Designing an antibody Fv against a helix-turn-helix protein

The target, a helix-turn-helix domain-containing protein from Alphaproteobacteria: MEIRQRIGWNLRRLRAGREITQEDFATDSGFDRGYISGVERGVRNPSILVLERIATALGVDVVELLDARKANEFAEQRRGGM

The starting antibody Fv: VH: QVQLQQSGAELVRPGTSVKISCKASGYTSTFLHIGWVKQRPGHGLEWIGDILVSFGKTNYNEKFKGKATLTADTSSSTAYMQLSSLTSEDSAVYFCATRRRGGEYWGQGTTLTVSS VL: DIQMTQSSSSFSVSLGDRTTITCKASEDVLRFLAWFQQKPGNAPRLLISGASKLGTGVPSRFSGSGSGKDYTLSITSLQTEDVATYYCQQTLTPPYTFGGGTKLEIK

A model of the two together, with the target as the first chain:
Amino acid sequence: MEIRQRIGWNLRRLRAGREITQEDFATDSGFDRGYISGVERGVRNPSILVLERIATALGVDVVELLDARKANEFAEQRRGGM
Amino acid sequence: QVQLQQSGAELVRPGTSVKISCKASGYTSTFLHIGWVKQRPGHGLEWIGDILVSFGKTNYNEKFKGKATLTADTSSSTAYMQLSSLTSEDSAVYFCATRRRGGEYWGQGTTLTVSS
Amino acid sequence: DIQMTQSSSSFSVSLGDRTTITCKASEDVLRFLAWFQQKPGNAPRLLISGASKLGTGVPSRFSGSGSGKDYTLSITSLQTEDVATYYCQQTLTPPYTFGGGTKLEIK
Repeated sequence: MEIRQRIGWNLRRLRAGREITQEDFATDSGFDRGYISGVERGVRNPSILVLERIATALGVDVVELLDARKANEFAEQRRGGM
Repeated sequence: QVQLQQSGAELVRPGTSVKISCKASGYTSTFLHIGWVKQRPGHGLEWIGDILVSFGKTNYNEKFKGKATLTADTSSSTAYMQLSSLTSEDSAVYFCATRRRGGEYWGQGTTLTVSS
Repeated sequence: DIQMTQSSSSFSVSLGDRTTITCKASEDVLRFLAWFQQKPGNAPRLLISGASKLGTGVPSRFSGSGSGKDYTLSITSLQTEDVATYYCQQTLTPPYTFGGGTKLEIK
């Protein structure tokens, strides 16, 4: 899984665990919704500081956004429902 | 239409502890960040820390570690700040605040007076 | 910690004039910058978030600009209700530090 896709799946995973919409997360964290949507789709290349800001807003360490195993497992769960 | 209601003014002696509450209402999501701010006359605004209520995850300004302890009760949507080992420098107005849908909501402030 | 500096602690401006308040960060805050208005006895009020986004219910005579380390709050057509202290705050990384404040008075 490409690194931006990994970050995107982990952001979706962490948001789902908090039952917060993409829109509410973005606005409550001071991000544009389109930017957060782009991060989740893996089409944005956020800086390390932006990643840390996202992780802080989620209440996790930035390594949670980079976790390869959890990203792959979450992505497979979404596809496995097909 | 989020509202933050803080507990009332406190008059306490040095060396004691106090616990200030901040209750959120009009809030339907479990994703609630509550930040805490100190204001002494002539000292402006100081960020103390915040808490993600549903998860208990805290961030502190290093200046306030050991002084402030942030906790929360998810079932009542209430955040708490305990201030310990009180001195006259802790006399201030304390605010809680949260950001929601491009707005920011502040409690009314809690005045703490530490007097010998 | 990111330090936020407001170089002017106070100044006086005539009614109807335009004024600017500046805020300098010790490092790039990537436009994670808010402006607040505070009147005596009240909680702060959000004016600007994200360096330039006008807060809900805030008059259009307020605007924000800047990037990197340097940010400004502009007030056009100054009115009597604009007498207040104004604070910037970086919102990129904890601790979310405030500037020292700029007190605005009307001549």

Binder residues carry H: for the heavy chain or L: for the light chain, and residues without a prefix belong to the target. Numbering is sequential along each chain. All structures and binding outcomes here are computed predictions, and none has been measured.

At the start, the heavy chain covers a hydrophobic patch around the target's Ile20, Phe25 and Ala57, reaches Arg18 and Gly59, and pairs arginines with Asp24 and Asp28. The light chain meets the target's Phe31 and Arg53. Each trial mutates the running best, initially the starting design, and is compared with it.

Trial 1 combines H:N59G in CDR-H2 with L:T93S in CDR-L3. H:Asn59 grazes Thr56, and L:Thr93 grazes Glu52. What is the consequence for binding?

Result: Predicted binding is reduced, and both mutations are dropped. The variant cannot be placed reliably on the target, so no contacts explain the loss.

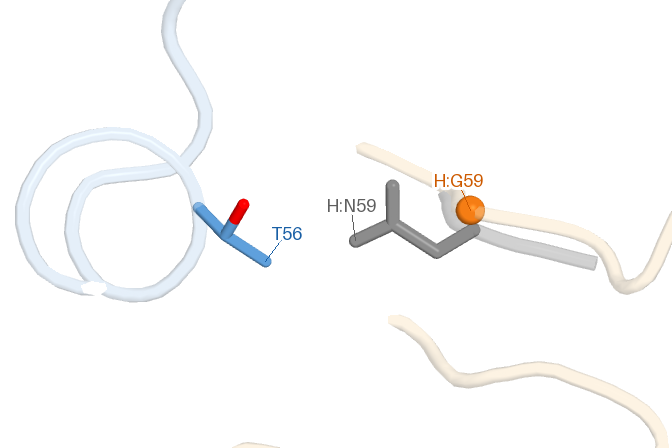
H:N59G beside the target's Thr56, with the old side chain gray, the new one orange and target residues blue, as in every close-up. These views use one predicted model apiece and draw its polar contacts as dashes; the text goes by what most predictions agree on, which may be fewer bonds.

Trial 2 makes L:F32H in CDR-L1, where L:Phe32 rests against the target's Phe31 and Arg53. What does this do to binding?

Result: It impairs predicted binding, and phenylalanine stays. The variant's position is uncertain, but a smaller, more polar ring may suit this surface less well.

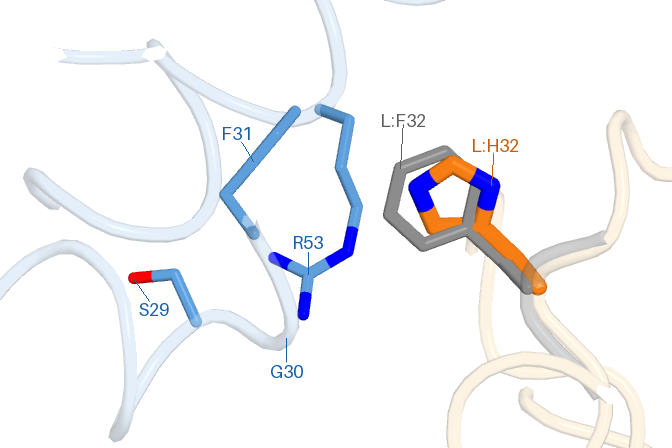
L:F32H overlaid on the earlier design's pose, with the target's Ser29, Gly30, Phe31 and Arg53.

Trial 3 pairs H:R101I in CDR-H3 with L:Y96I in CDR-L3. H:Arg101 forms a salt bridge with Asp24 and a backbone hydrogen bond to Asp28, while L:Tyr96 brushes Arg53 and Thr56. Where does the variant stand relative to the running best?

Result: It falls behind in the prediction and is discarded, with no dependable binding geometry. Isoleucine cannot form the salt bridge, a plausible cost, though losing the tyrosine may also matter.

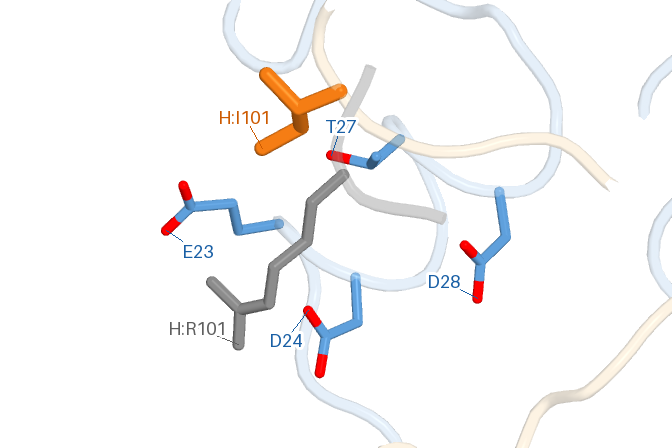
H:R101I with the target's Glu23, Asp24, Thr27 and Asp28.

Trial 4 makes H:T30Y in CDR-H1 and H:F55Q in CDR-H2. H:Thr30 just reaches Arg18, and H:Phe55 lies against it. What follows for binding?

Result: Modelled binding is reduced, and neither mutation is kept. The complex is too uncertain to inspect. Losing a ring against Arg18 or adding bulk nearby could be responsible.

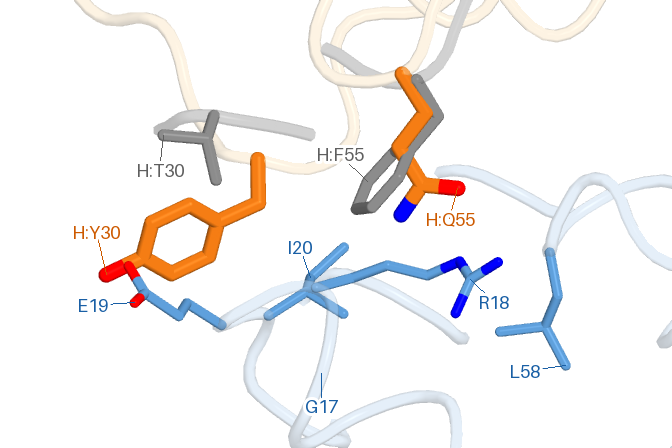
H:T30Y and H:F55Q overlaid on the earlier design's pose, with target residues including Arg18, Ile20 and Leu58.

Trial 5 makes L:P94I in CDR-L3, where L:Pro94 lightly touches Thr56. How does this affect binding?

Result: It greatly enhances predicted binding, and the variant becomes the running best. L:Ile94 touches Thr56 just as lightly, so contacts do not explain the gain. Removing proline's backbone constraint may let the loop settle more favorably.

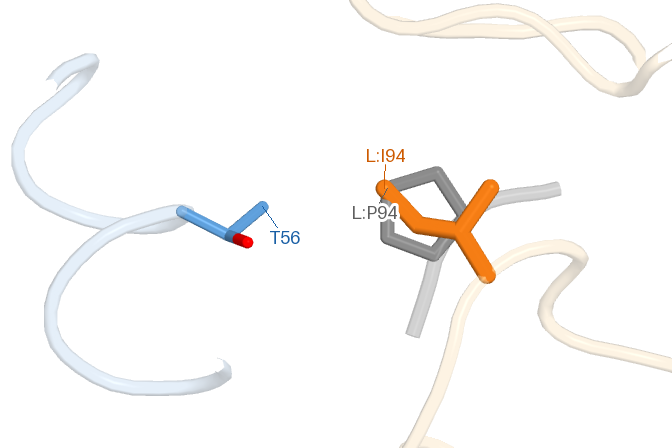
L:P94I beside the target's Thr56.

Trial 6 makes L:I94L, replacing the isoleucine that grazes Thr56. Where does this variant stand against the running best?

Result: It is predicted to be ahead and is carried forward. L:Leu94 also only grazes Thr56, leaving the gain unexplained by contacts. Leucine branches farther from the backbone and may ease the loop further.

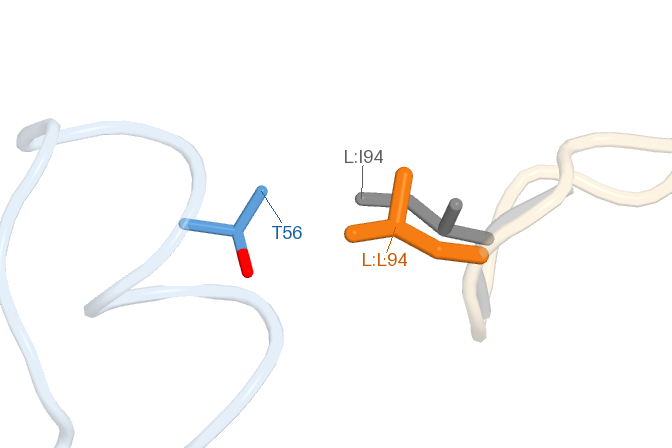
L:I94L beside the target's Thr56.

Trial 7 makes L:F32V. In the running best, L:Phe32 lies against the target's Phe31 and Val50. What is the consequence for binding?

Result: Predicted binding is reduced, so phenylalanine remains. L:Val32 keeps the target's Phe31 but loses Val50. The heavy chain's contacts shift too: H:His33 trades its hydrogen bond to the Ala57 backbone for one to Asp28, H:Arg99 moves from Asp28 to Thr27, and H:Arg100 loses its salt bridge with Asp24. Together with the histidine result, this suggests that a large nonpolar ring helps seat the Fv.

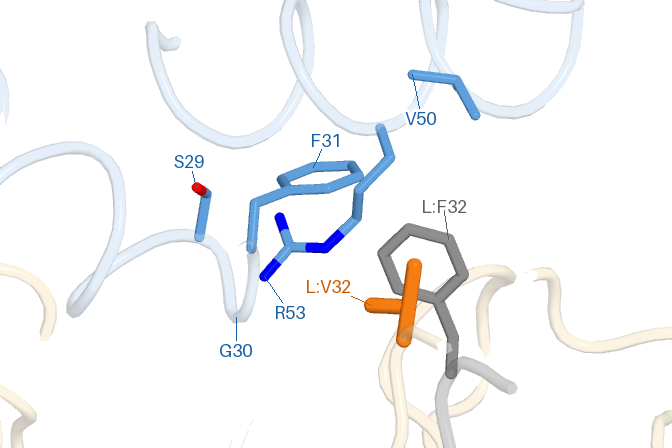
L:F32V with target residues including Phe31, Val50 and Arg53.

Trial 8 combines L:L30E in CDR-L1 with L:K53R in CDR-L2. L:Leu30 skims Ser47 and Val50, and L:Lys53 has no consistent target contact. What do these mutations do to binding?

Result: They greatly enhance predicted binding, and both join the running best. L:Glu30 hydrogen bonds to Ser47. L:Arg53 hydrogen bonds to the Gly30 backbone and rests against Asp32, while L:Leu92 gains packing with Val50. Both new side chains seem to supply polar partners for the target's loops, but their contributions cannot be separated.

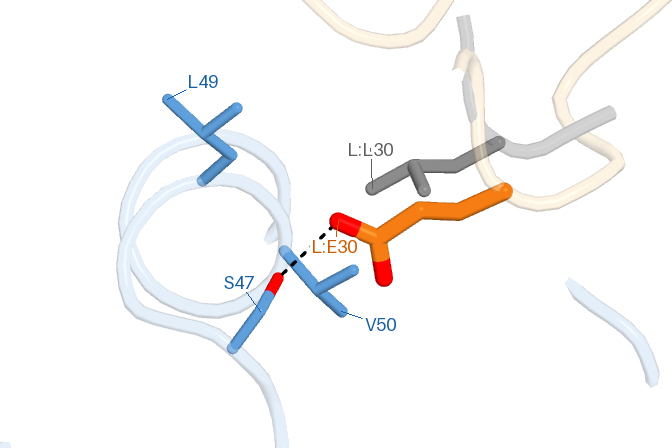
L:L30E with the target's Ser47, Leu49 and Val50.

Trial 9 makes H:L52M in CDR-H2, where H:Leu52 has marginal contact with Ala57, Leu58 and Gly59. How does the variant compare with the running best?

Result: It is about level in predicted binding and is not adopted. H:Met52 settles against Leu58, but the cost of ordering a more flexible side chain may offset that contact.

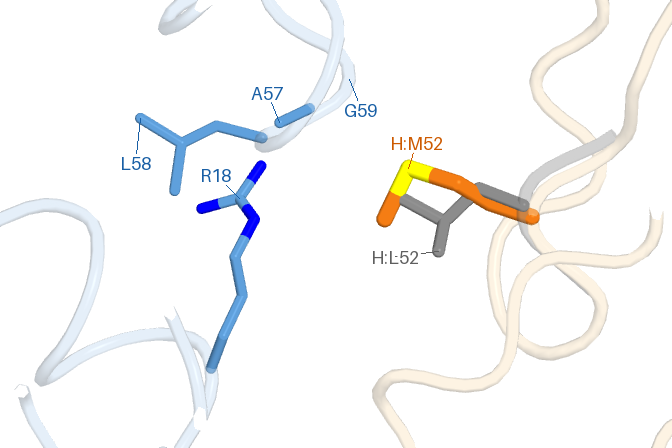
H:L52M with the target's Arg18, Ala57, Leu58 and Gly59.

Trial 10 makes H:N59G alone, removing the side chain that brushes Thr56. What follows for binding?

Result: Computed binding is reduced, and asparagine stays. H:Gly59 makes no lasting target contact and may also loosen CDR-H2, which could have contributed to the loss in trial 1.

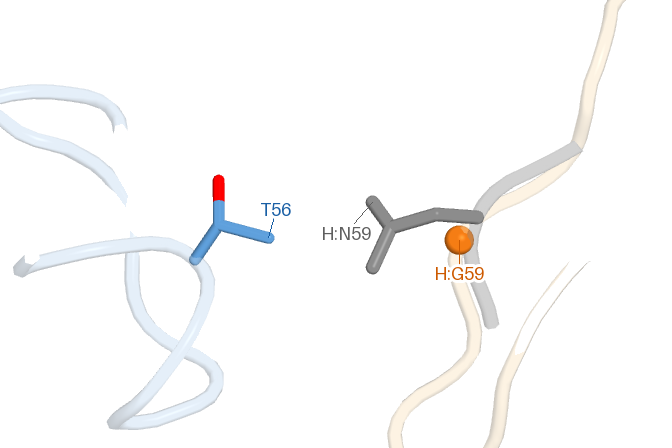
H:N59G beside the target's Thr56.

Trial 11 makes L:T93S alone. L:Thr93 now lightly touches Leu49. What does this do to binding?

Result: It leaves predicted binding essentially unchanged, and threonine is retained. L:Ser93 keeps the same faint contact, suggesting that threonine's methyl group contributes little.

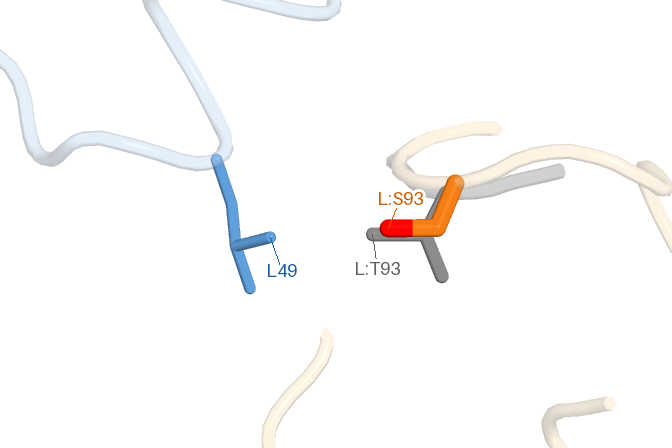
L:T93S beside the target's Leu49.

Trial 12 makes H:T30S, where H:Thr30 just reaches Arg18. Where does the variant stand relative to the running best?

Result: It is predicted to be roughly level and is not kept. H:Ser30 gains a hydrogen bond to the Arg18 backbone, which perhaps only replaces one made with water.

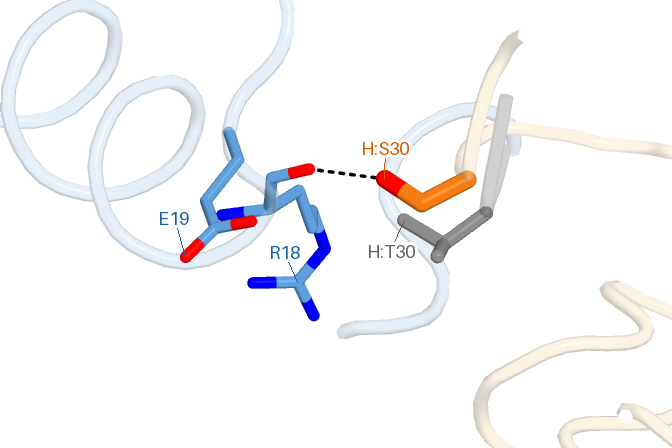
H:T30S with the target's Arg18 and Glu19.

Trial 13 pairs H:F31P in CDR-H1 with L:T93D. H:Phe31 nestles among Arg18, Ile20 and Phe25, and L:Thr93 grazes Leu49. What is the consequence for binding?

Result: Predicted binding is greatly reduced, and the pair is discarded. No reliable placement emerges. Proline removes the ring and may distort the loop, while aspartate could put a charge near the nonpolar Leu49. Either might contribute.

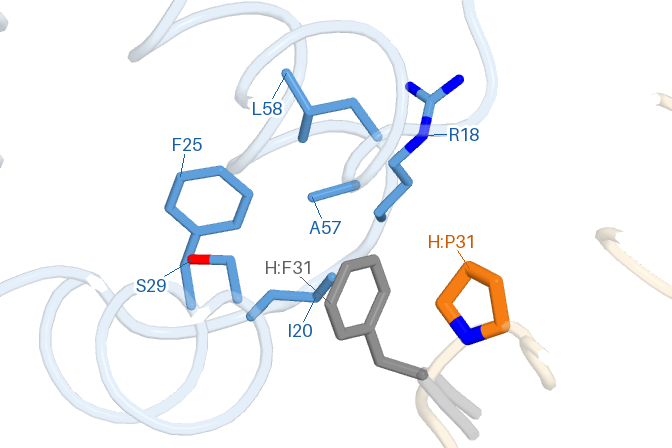
H:F31P with target residues including Arg18, Ile20 and Phe25.

Trial 14 combines H:F31S with H:R101K. H:Phe31 sits against Arg18, Ile20 and Phe25, while H:Arg101 engages Asp24 and Asp28. How does this affect binding?

Result: It impairs modelled binding, and neither mutation is kept. H:Lys101 preserves the salt bridge and backbone hydrogen bond and also presses against Asp24, whereas H:Ser31 only skims Ile20 and Asp28. Lost aromatic packing is the likelier cause, though it is not isolated.

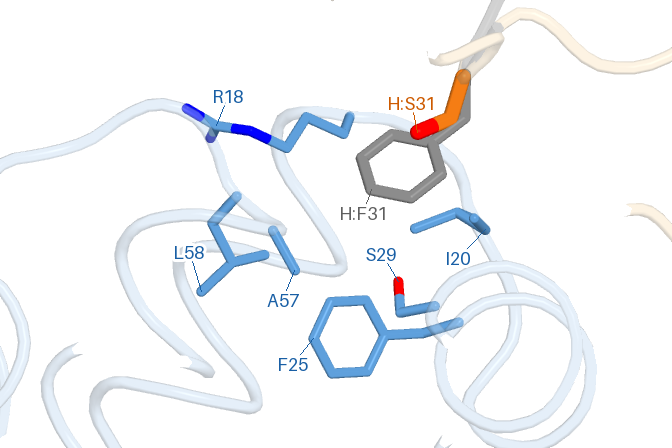
H:F31S with target residues including Arg18, Ile20 and Phe25.

Trial 15 pairs H:F31Y with L:R53Q. H:Phe31 occupies the same patch, and L:Arg53 contacts the Gly30 backbone and Asp32. Where does this variant stand against the running best?

Result: It is behind in predicted binding and is dropped. H:Tyr31 lies against Ile20 and Asp28 and hydrogen bonds to the Ala57 backbone, but no longer packs with Arg18 or Phe25. L:Gln53 loses the Gly30 bond and merely brushes Asp32. Losses at either position may outweigh the new bond.

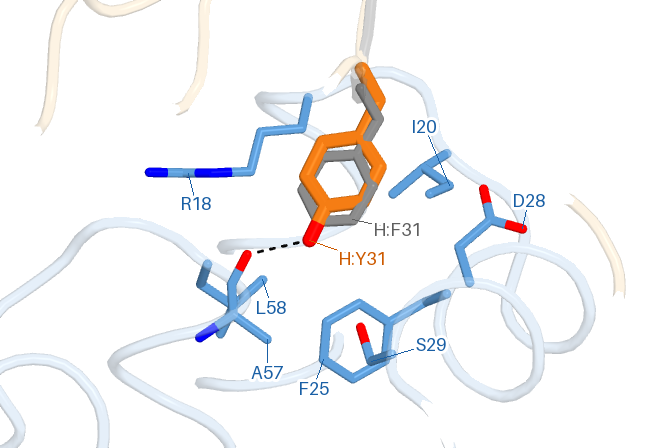
H:F31Y with target residues including Ile20, Phe25, Asp28 and Ala57.

Trial 16 makes L:T91D in CDR-L3. The backbone of L:Thr91 hydrogen bonds to the target's Arg53. What follows for binding?

Result: Predicted binding is about the same, and threonine stays. L:Asp91 keeps that bond and adds a salt bridge to the same arginine. The cost of stripping water from the charges may cancel their attraction.

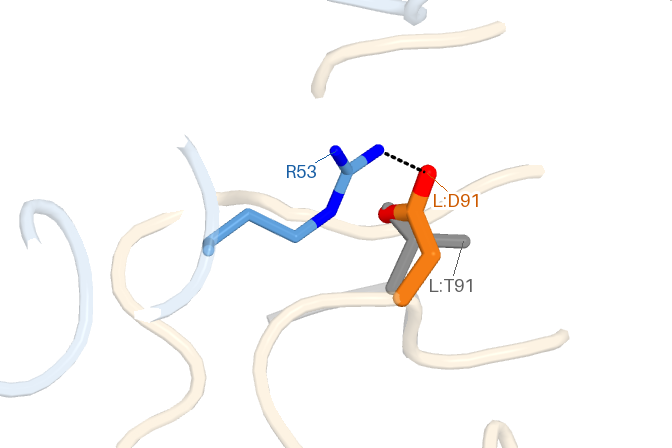
L:T91D beside the target's Arg53.

Trial 17 combines H:G102T in CDR-H3 with L:E30Y. H:Gly102 grazes Thr27, and L:Glu30 hydrogen bonds to Ser47. What do these mutations do to binding?

Result: They severely impair predicted binding and are discarded. Neither new residue holds a target contact, and L:Arg53 loses its bond to Gly30, although H:Arg99 gains packing with Thr27. Extra bulk at either position may disturb the light chain's polar contacts.

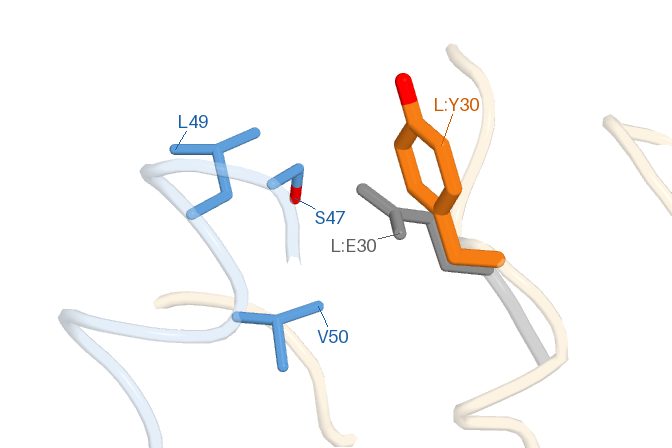
L:E30Y with the target's Ser47, Leu49 and Val50.

Trial 18 makes L:L92F in CDR-L3, where L:Leu92 rests on Leu49 and Val50. How does the variant compare with the running best?

Result: It is predicted to fall behind, so leucine stays. L:Phe92 keeps both contacts and L:Leu94 gains packing with Thr56. However, L:Glu30 loses its bond to Ser47, L:Phe32 its packing with Val50, and H:Arg99 its packing with Gly30. The larger side chain probably nudges the surrounding interface out of place.

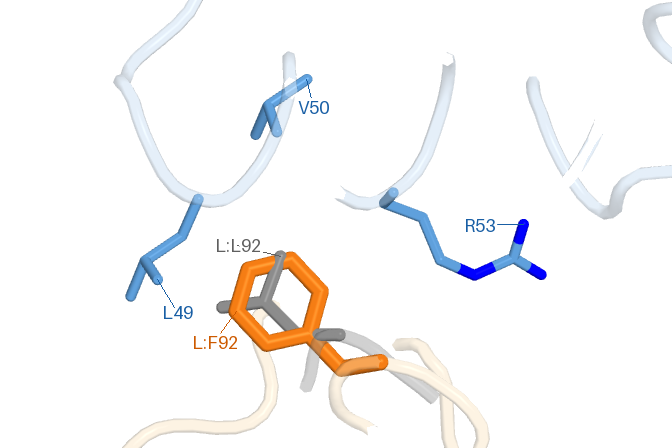
L:L92F with the target's Leu49, Val50 and Arg53.

The overall best is the design from trial 8, carrying L:L30E, L:K53R and L:P94L. It is predicted to bind far better than the start, and its interface is modelled with confidence.

Its sequence: VH: QVQLQQSGAELVRPGTSVKISCKASGYTSTFLHIGWVKQRPGHGLEWIGDILVSFGKTNYNEKFKGKATLTADTSSSTAYMQLSSLTSEDSAVYFCATRRRGGEYWGQGTTLTVSS VL: DIQMTQSSSSFSVSLGDRTTITCKASEDVERFLAWFQQKPGNAPRLLISGASRLGTGVPSRFSGSGSGKDYTLSITSLQTEDVATYYCQQTLTLPYTFGGGTKLEIK

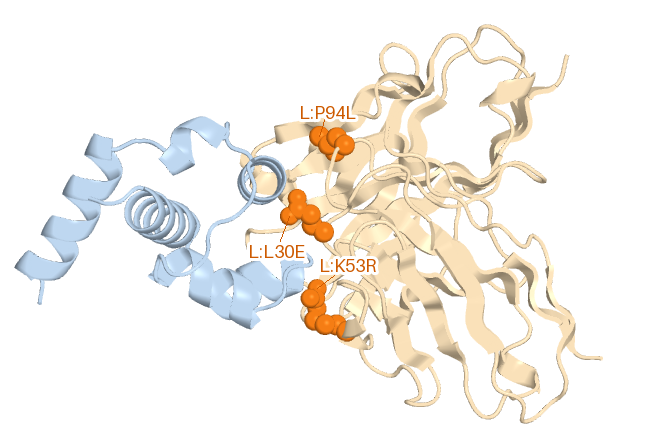
The whole final complex, with the target pale blue, the binder pale orange and side chains that differ from the start as orange spheres.

The predictions favor a binder that combines hydrophobic packing with polar contacts to the target's loops. On the heavy chain, H:Phe31 covers Arg18, Ile20 and Phe25, H:Phe55 meets Arg18, and H:Lys57 meets Gly59. The basic H:Arg99, H:Arg100 and H:Arg101 face the acidic patch of Asp24 and Asp28. Every replacement of H:Phe31, H:Phe55 or H:Arg101 fares worse, though always alongside a second mutation.

On the light chain, the predictions favor phenylalanine at L:32 against the target's Phe31, Val50 and Arg53, and leucine at L:92 against Leu49 and Val50. They favor L:Glu30 and L:Arg53 together, reaching Ser47 and the Gly30 backbone. At L:94, leucine is preferred to isoleucine and both to proline, despite little direct contact. L:Tyr96 and the backbone of L:Thr91 also engage the target's Arg53.

The predictions argue against a smaller or more polar side chain at L:32, a bulky ring at L:92 and glycine at H:59. Extra contacts at H:30, H:52 and L:91 bring no clear predicted gain, so a new contact alone is not a reason to keep a mutation.